The starting design is a 72-residue minibinder that lies along an exposed strand of its target, a DUF922 domain-containing protein from Flavobacteriaceae. All structures and outcomes described here are computed rather than measured, and real binding may differ.

Target sequence: MTKLFIIVTFLLCIQSNAQEFTWNENRQLKWEDFQGEPDEKSNAAAVTASGITFSYSLEKSSVHGVTDFSTKALAHFYPEHSWRKKDVVNSHILKHEQFHFNITELNVRYFREQISKLKVSSKIAKQLDALLKQANIDLEKMQRLYDAESNYSINKAEQQKWVDFVNKELKRLEIYKFK

Starting design: MPDEREVTAVIIFQLDGIRVLLRGTRRPDGRSVDVEAEAPPAEEVDLDDPENRAIAERVKDRALAEVLERLR

In silico complex, binder last:
């Protein structure tokens, strides 16, 4: 595959209108956070747009190769891409959407756990790229299973099982919370 | 043999399937920084769509700020 490489000389525009925010245990979603245009053709009452943001740095020595690396992985919510249909105000649906975001945080913690097992080597960049790819695959799979098993929160017993599972796993992985 | 050191930062930012990769390198002189960007392949994202261009621009601005911060 030939990739197009664009060498970009930017006039730096420092003005950022980024509305994404990081998952925080003290900041619950509100319907006001769902600012996107609803897809009227969708059967969904609401959609949470969230995902993994990842960065890393490598320190290299001309004598020793890669000598150090550091990473930052975050679960982000995107208000302008998250939406609700007209008149959706139900708090049970809002909790279901909150758990879509909680599942994103959970998968970021799984990802941080996998990163913690890596050691400095010449292969570190390739290993990090592979872990991110797998983390995104696993996230998508879990998000799909959550909706399928809970029937988009309609199956209250299955919804509660997912809530309990996600909360238990987030607690178990508390050491991988972003600080 | 002198041990020259450099720091490379890589930022991968995704929004709505649009992925931007920026790579910044602080050279051993400690004063020079090179920044390279990799746009998504055209077959994966239609950048003629104004909404996709707006997303890509926001992603680039965010990624550039992060690269510069990590290279400080």
């Amino acid at each position: 595959m030939t990739k197009l490489f664009i060498i970009v000389t930017f006039l730096l525009c420092i003005q950022s209108n980024a509305q994404e925010f990081t998952w925080n245990e003290n900041r619950q979603l509100k319907w006001e956070d769902f600012q996107g245009e609803p897809d009227e053709k969708s059967n969904a009452a609401a959609v949470t747009a969230s995902g993994i943001t990842f960065s890393y740095s490598l320190e290299k020595s001309s004598v020793h190769g890669v000598t150090d690396f550091s990473t930052k992985a975050l679960a982000h919510f995107y208000p302008e891409h998250s939406w609700r249909k007209k008149d959706v105000v139900n708090s049970h649906i809002l909790k279901h959407e909150q758990f879509h975001f909680n599942i994103t945080e959970l998968n970021v913690r799984y990802f941080r756990e996998q990163i913690s097992k890596l050691k400095v080597s010449s292969k570190i960049a390739k290993q990090l790229d592979a872990l991110l790819k797998q983390a995104n695959i696993d996230l998508e799979k879990m998000q799909r299973l959550y909706d399928a098993e809970s029937n988009y929160s309609i199956n209250k017993a299955e919804q509660q099982k997912w809530v309990d599972f996600v909360n238990k796993e987030l607690k178990r992985l508390e050491i991988y919370k972003f600080k | 043999m002198p041990d020259e050191r450099e720091v490379t930062a890589v930022i991968i930012f995704q929004l709505d399937g649009i992925r931007v990769l920026l790579r910044g390198t602080r050279r051993p002189d400690g004063r020079s920084v090179d920044v390279e960007a990799e746009a998504p392949p055209a077959e994966e994202v239609d950048l003629d769509d104004p909404e996709n261009r707006a997303i890509a621009e926001r992603v680039k601005d965010r990624a550039l700020a992060e690269v510069l911060e990590r290279l400080r």

The binder's first strand extends the target's sheet, with binder E6, T8, V10 and I12 pairing through their backbones with target K60, L58, Y56 and F54. Just before this strand, binder D3 and E4 meet target S61 to V63. The binder's helix runs alongside, where R58, R62 and E66 form salt bridges with target E80, E20 and K72, respectively.

The first mutant carries V59→L in the binder's helix, where valine makes no consistent contact with the target. With this change, the binder is predicted to bind more tightly. Leucine rests against target Y78, probably because its extra length brings a nonpolar surface within reach of the aromatic ring. This becomes the best design so far, and V59→L is carried forward.

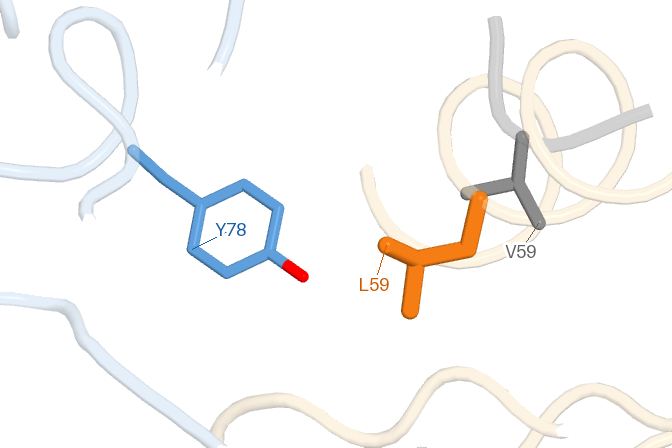
Binder V59→L beside target Y78, with the old side chain gray, the new one orange and the target's residues blue. Dashes in these pictures mark polar contacts in a single prediction; only those that persist from model to model count as bonds in the text.

In the binder's first strand, V7→M replaces a valine that only grazes target S57 and L58. Computed binding is essentially unaltered, so the change is not kept. Methionine grazes the same residues, suggesting that its added length finds nothing to fill.

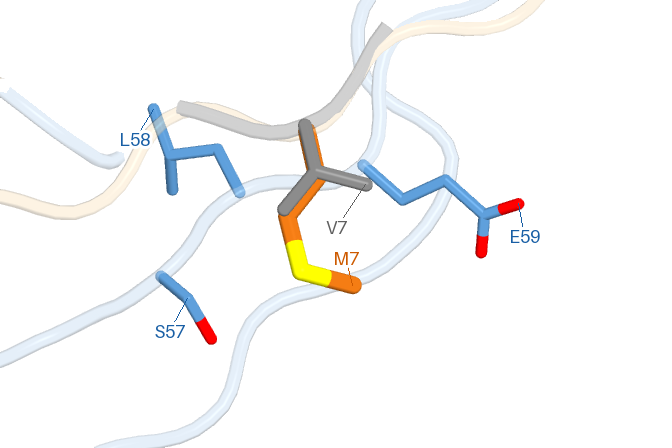
Binder V7→M with target S57, L58 and E59.

R58→A removes the binder arginine that pairs with target E80. Predicted affinity is similar to that of the best design so far, and arginine stays. Alanine loses the salt bridge and merely brushes target H81. The bridge may be worth little, as is common when water competes for charged groups.

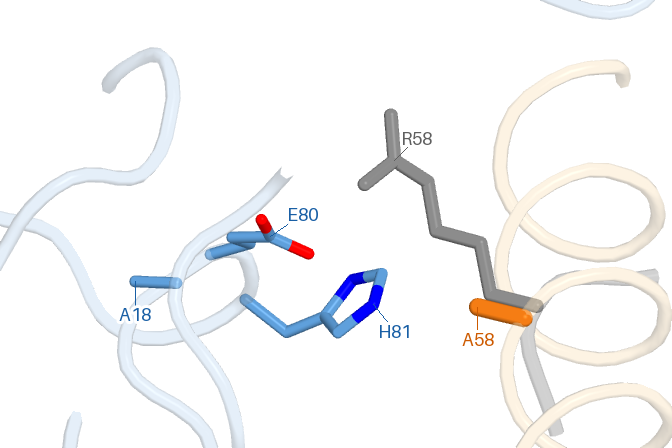
Binder R58→A with target A18, E80 and H81.

L59→I swaps the binder leucine lying against target Y78 for its isomer. Our model suggests that this hinders recognition of the target, so leucine is retained. The mutant cannot be placed reliably, leaving no contacts to interpret. One possibility is that isoleucine, which like valine branches next to the backbone, meets the ring less well.

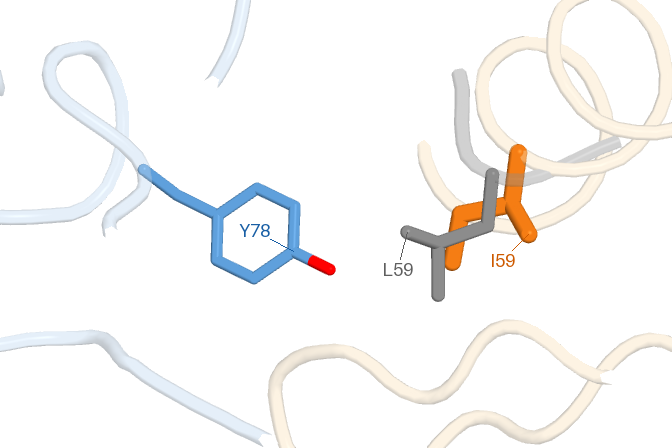
Binder L59→I with target Y78.

D3→L alters the binder's opening loop, where aspartate hydrogen-bonds to target S61 and sits against target V63. With leucine here, the binder is expected to bind far less tightly, and the change is dropped. No dependable bound arrangement emerges. A leucine side chain cannot accept the serine's hydrogen bond, which may help secure this end of the binder.

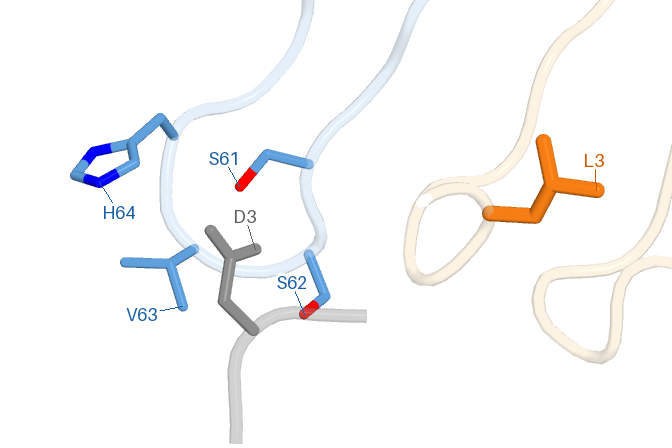
Binder D3→L, laid onto the earlier design's pose, with target S61, S62, V63 and H64.

D3→H puts a polar ring in place of the same aspartate, next to target S61 and V63. The computed result is weaker binding, so aspartate remains. Again the binder's placement is uncertain. Histidine can form hydrogen bonds, so the position seems to need more than polarity, perhaps aspartate's compact shape or charge.

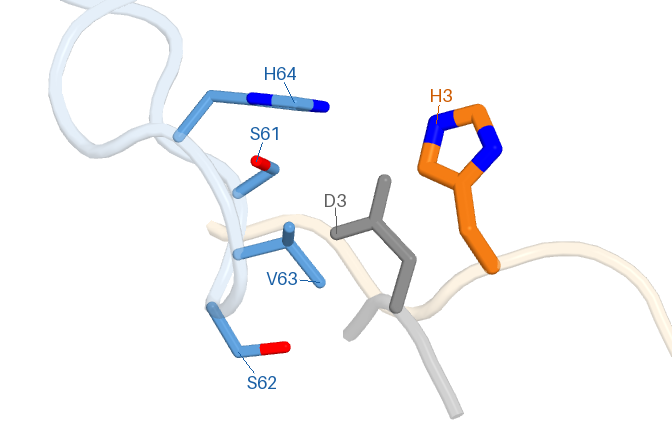
Binder D3→H with target S61, S62, V63 and H64.

In the binder's helix, I55→M replaces an isoleucine that leans on target H81. Modelled affinity is about level with the best design so far, which stays as it is. Methionine also leans on H81, so either nonpolar side chain apparently serves.

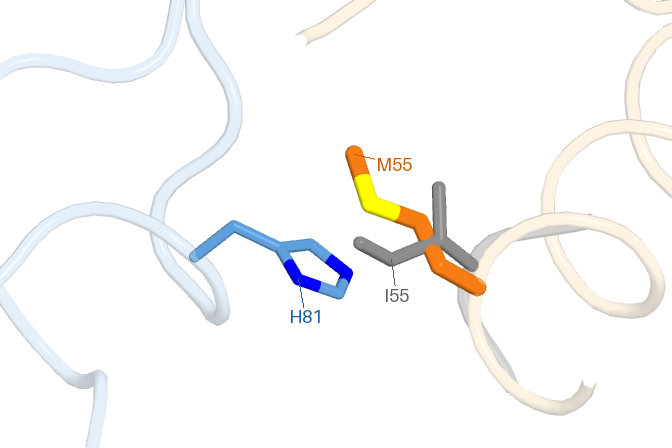
Binder I55→M with target H81.

Q14→V changes a binder strand residue that lies against target N136. The model suggests little effect on recognition, and glutamine is kept. Valine preserves that contact and shows a backbone hydrogen bond with target I52. Such a bond requires no particular side chain, which may be why valine offers no advantage.

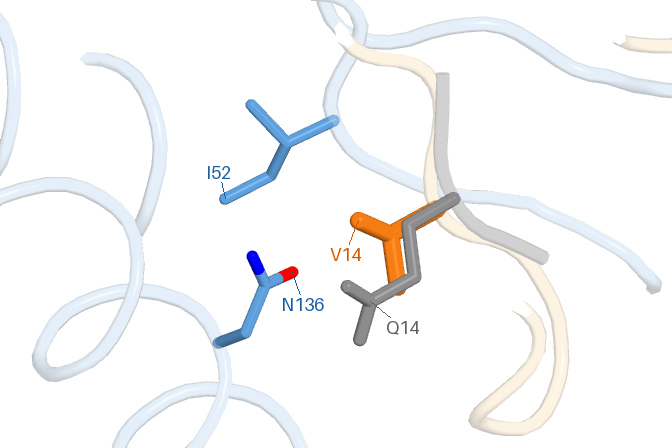
Binder Q14→V with target I52 and N136.

L68→V shortens a binder helix residue that has no lasting contact with the target. With valine, the binder is predicted to bind about as tightly, and the change is set aside. Valine makes no lasting contact either, consistent with a position outside the interface.

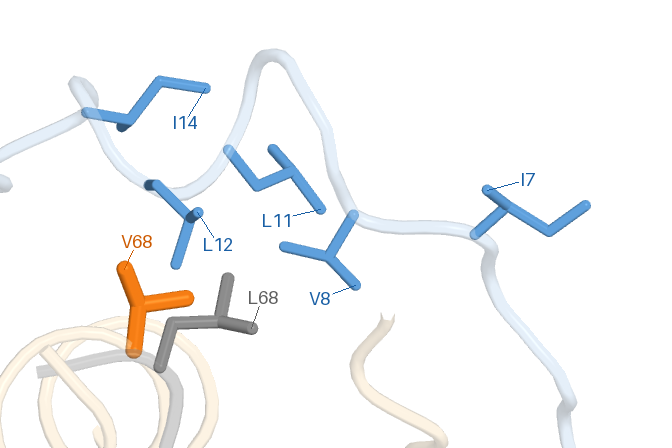
Binder L68→V with target I7, V8, L11, L12 and I14.

L64→A trims another leucine in the binder's helix, also without a regular partner on the target. Computed binding is weaker, so leucine stays. Alanine has no partner either, and the contacts do not explain the loss. The leucine might support the binder's own fold.

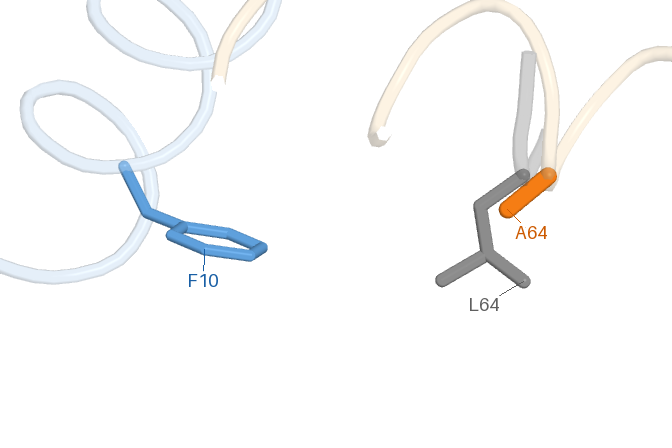
Binder L64→A with target F10.

R5→H replaces a binder strand arginine that forms a salt bridge with target E59 and touches target S61. Predicted affinity is comparable to that of the best design so far, and the change is not adopted. Histidine still touches S61 but loses the bridge, while binder D3 gains hydrogen bonds to the backbone of target S62 and V63. These may compensate, or the bridge may simply matter little.

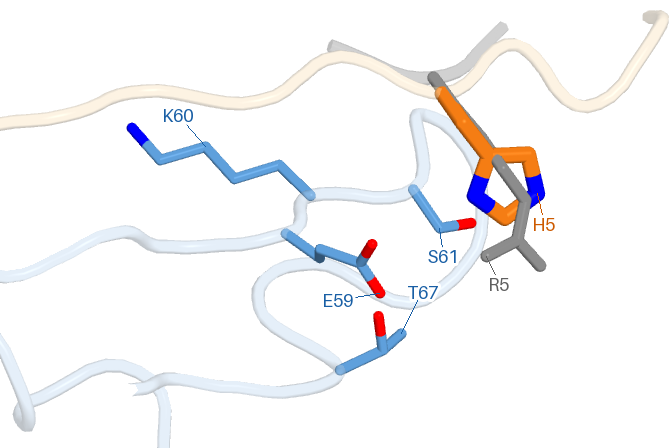
Binder R5→H with target E59, K60, S61 and T67.

D3→A cuts the binder aspartate that engages target S61 and V63 back to a methyl group. Our model suggests that this severely hinders recognition, and the mutant is discarded. It has no trustworthy placement on the target. Since a small replacement suffers as well as bulky ones, loss of the carboxylate is a likelier cause than crowding.

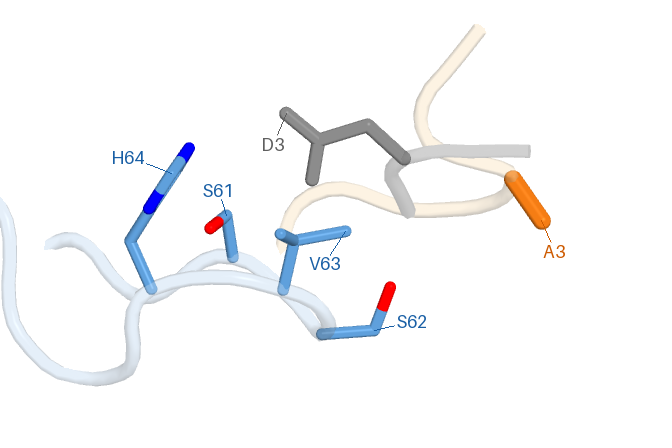
Binder D3→A with target S61, S62, V63 and H64.

L68→F puts an aromatic ring at a binder position where leucine does not consistently reach the target. With this change, the binder is expected to hold on about as tightly, so leucine remains. Phenylalanine finds no stable contact, and the position seems tolerant of both smaller and larger nonpolar side chains.

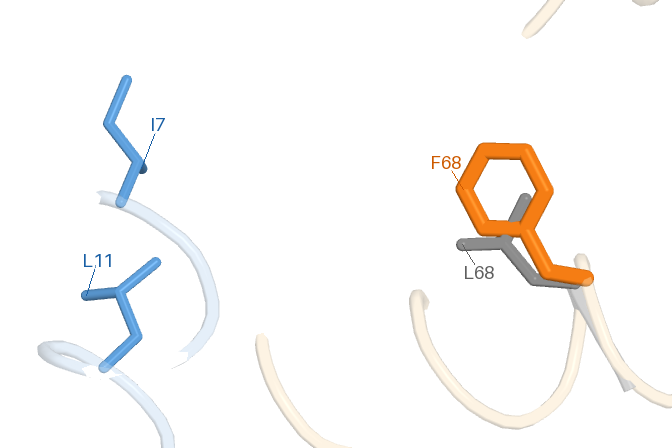
Binder L68→F with target I7 and L11.

R58→K exchanges the binder arginine paired with target E80 for another positive residue. Binding is computed to be much the same, and the change is not kept. Lysine maintains the salt bridge. As alanine fares similarly without it, this charge pair appears dispensable.

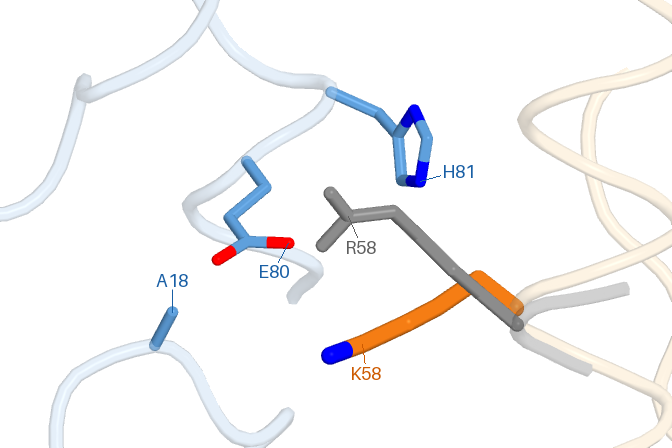
Binder R58→K with target A18, E80 and H81.

R58→L replaces that same partner of target E80 with a branched, nonpolar side chain. Predicted affinity is far higher than for the best design so far. The new leucine gives up the salt bridge and joins binder L59 against target Y78. Elsewhere, binder E51 and E66 gain hydrogen bonds to target H81 and S55, respectively, while binder L15 loses contact with H81.

The likely reason is better burial of the tyrosine ring, which alanine is too short to provide and for which arginine and lysine, with their charged tips, are less suited. This mutant becomes the best design so far, carrying both R58→L and V59→L.

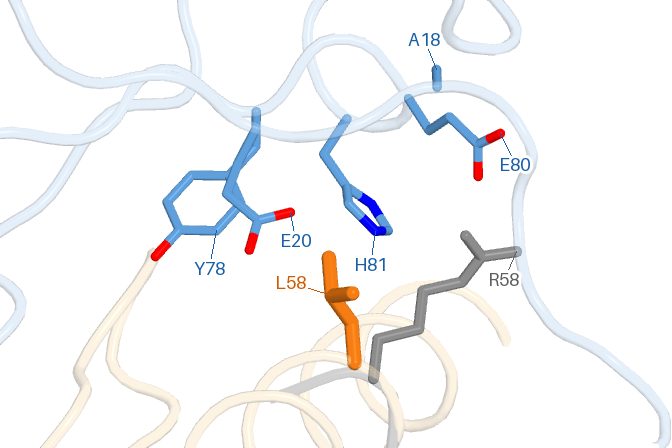
Binder R58→L with target A18, E20, Y78, E80 and H81.

On this new background, D3→H again replaces the binder aspartate that contacts target S61 and V63. The model suggests poorer recognition, so aspartate is retained. Histidine makes no sustained contact, and neighbouring binder E4 loses its backbone hydrogen bonds to target S62. Aspartate therefore seems to hold the loop where the backbone can pair.

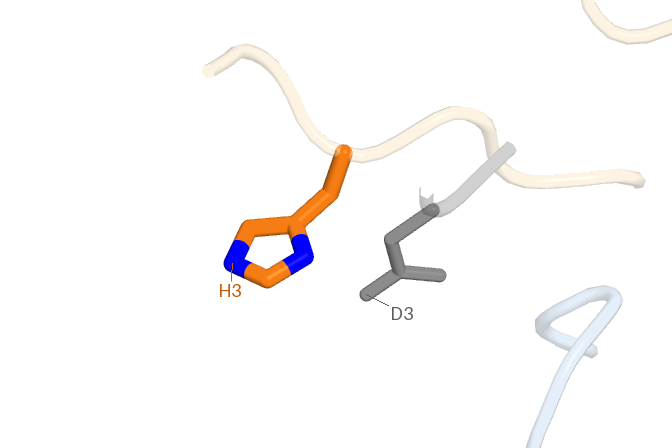
Binder D3→H, with the old binder laid onto the new pose and no target residue close enough to be drawn.

R62→E reverses the charge of a binder helix residue that lies along target E20 and forms a salt bridge with it. With glutamate, the binder is predicted to bind less tightly, and arginine stays. Glutamate leaves E20 and only skims target H76 and Y78. Lost packing and repulsion between like charges could both contribute.

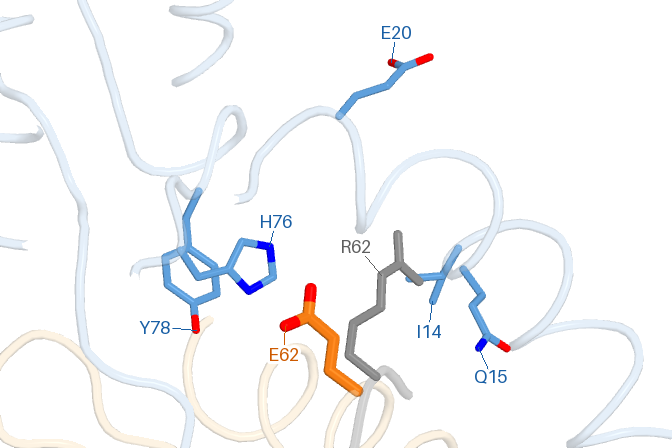
Binder R62→E with target I14, Q15, E20, H76 and Y78.

V33→S introduces a small polar residue into the binder's third strand, where valine has no persistent contact with the target. Computed binding hardly shifts, and the change is left out. Serine also lacks such contact, presumably because the position lies off the binding face.

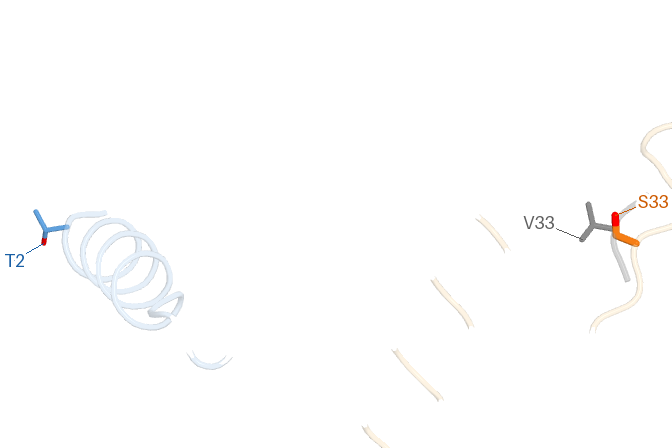
Binder V33→S with target T2.

The best design overall combines R58→L and V59→L. It is predicted to bind far more tightly than the starting design, and its interface is modelled with confidence.

Final design: MPDEREVTAVIIFQLDGIRVLLRGTRRPDGRSVDVEAEAPPAEEVDLDDPENRAIAELLKDRALAEVLERLR

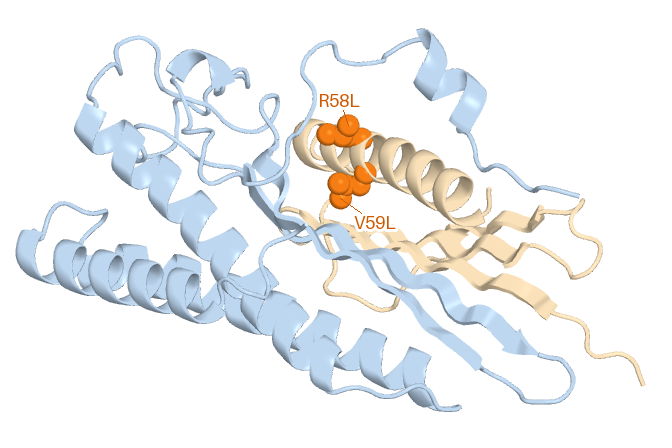
The whole final complex, with the target pale blue, the binder pale orange and the side chains changed by R58→L and V59→L shown as orange spheres.

Against this target, the predictions favor a binder strand that pairs backbone to backbone along target I52 to S62, supported at both ends. At one end, they favor aspartate at binder position 3, hydrogen-bonded to target S61. At the other, they favor leucines at binder positions 58 and 59, which gather with binder L15 around target Y78. Further along the helix, they prefer arginine to glutamate at binder position 62, opposite target E20. Binder E66 and R70 add polar contacts to the target's sheet, although no mutant tests them.

The changes to avoid, by these predictions, are leucine, alanine or histidine at binder position 3, valine or isoleucine at 59, glutamate at 62, and alanine at 64, even though that position has no regular target contact. The replacements tried at binder positions 5, 7, 14, 33, 55 and 68 make little computed difference. Salt bridges are best judged individually: the predictions favor keeping the one to target E20, but trading the one to target E80 for nonpolar contact with target Y78.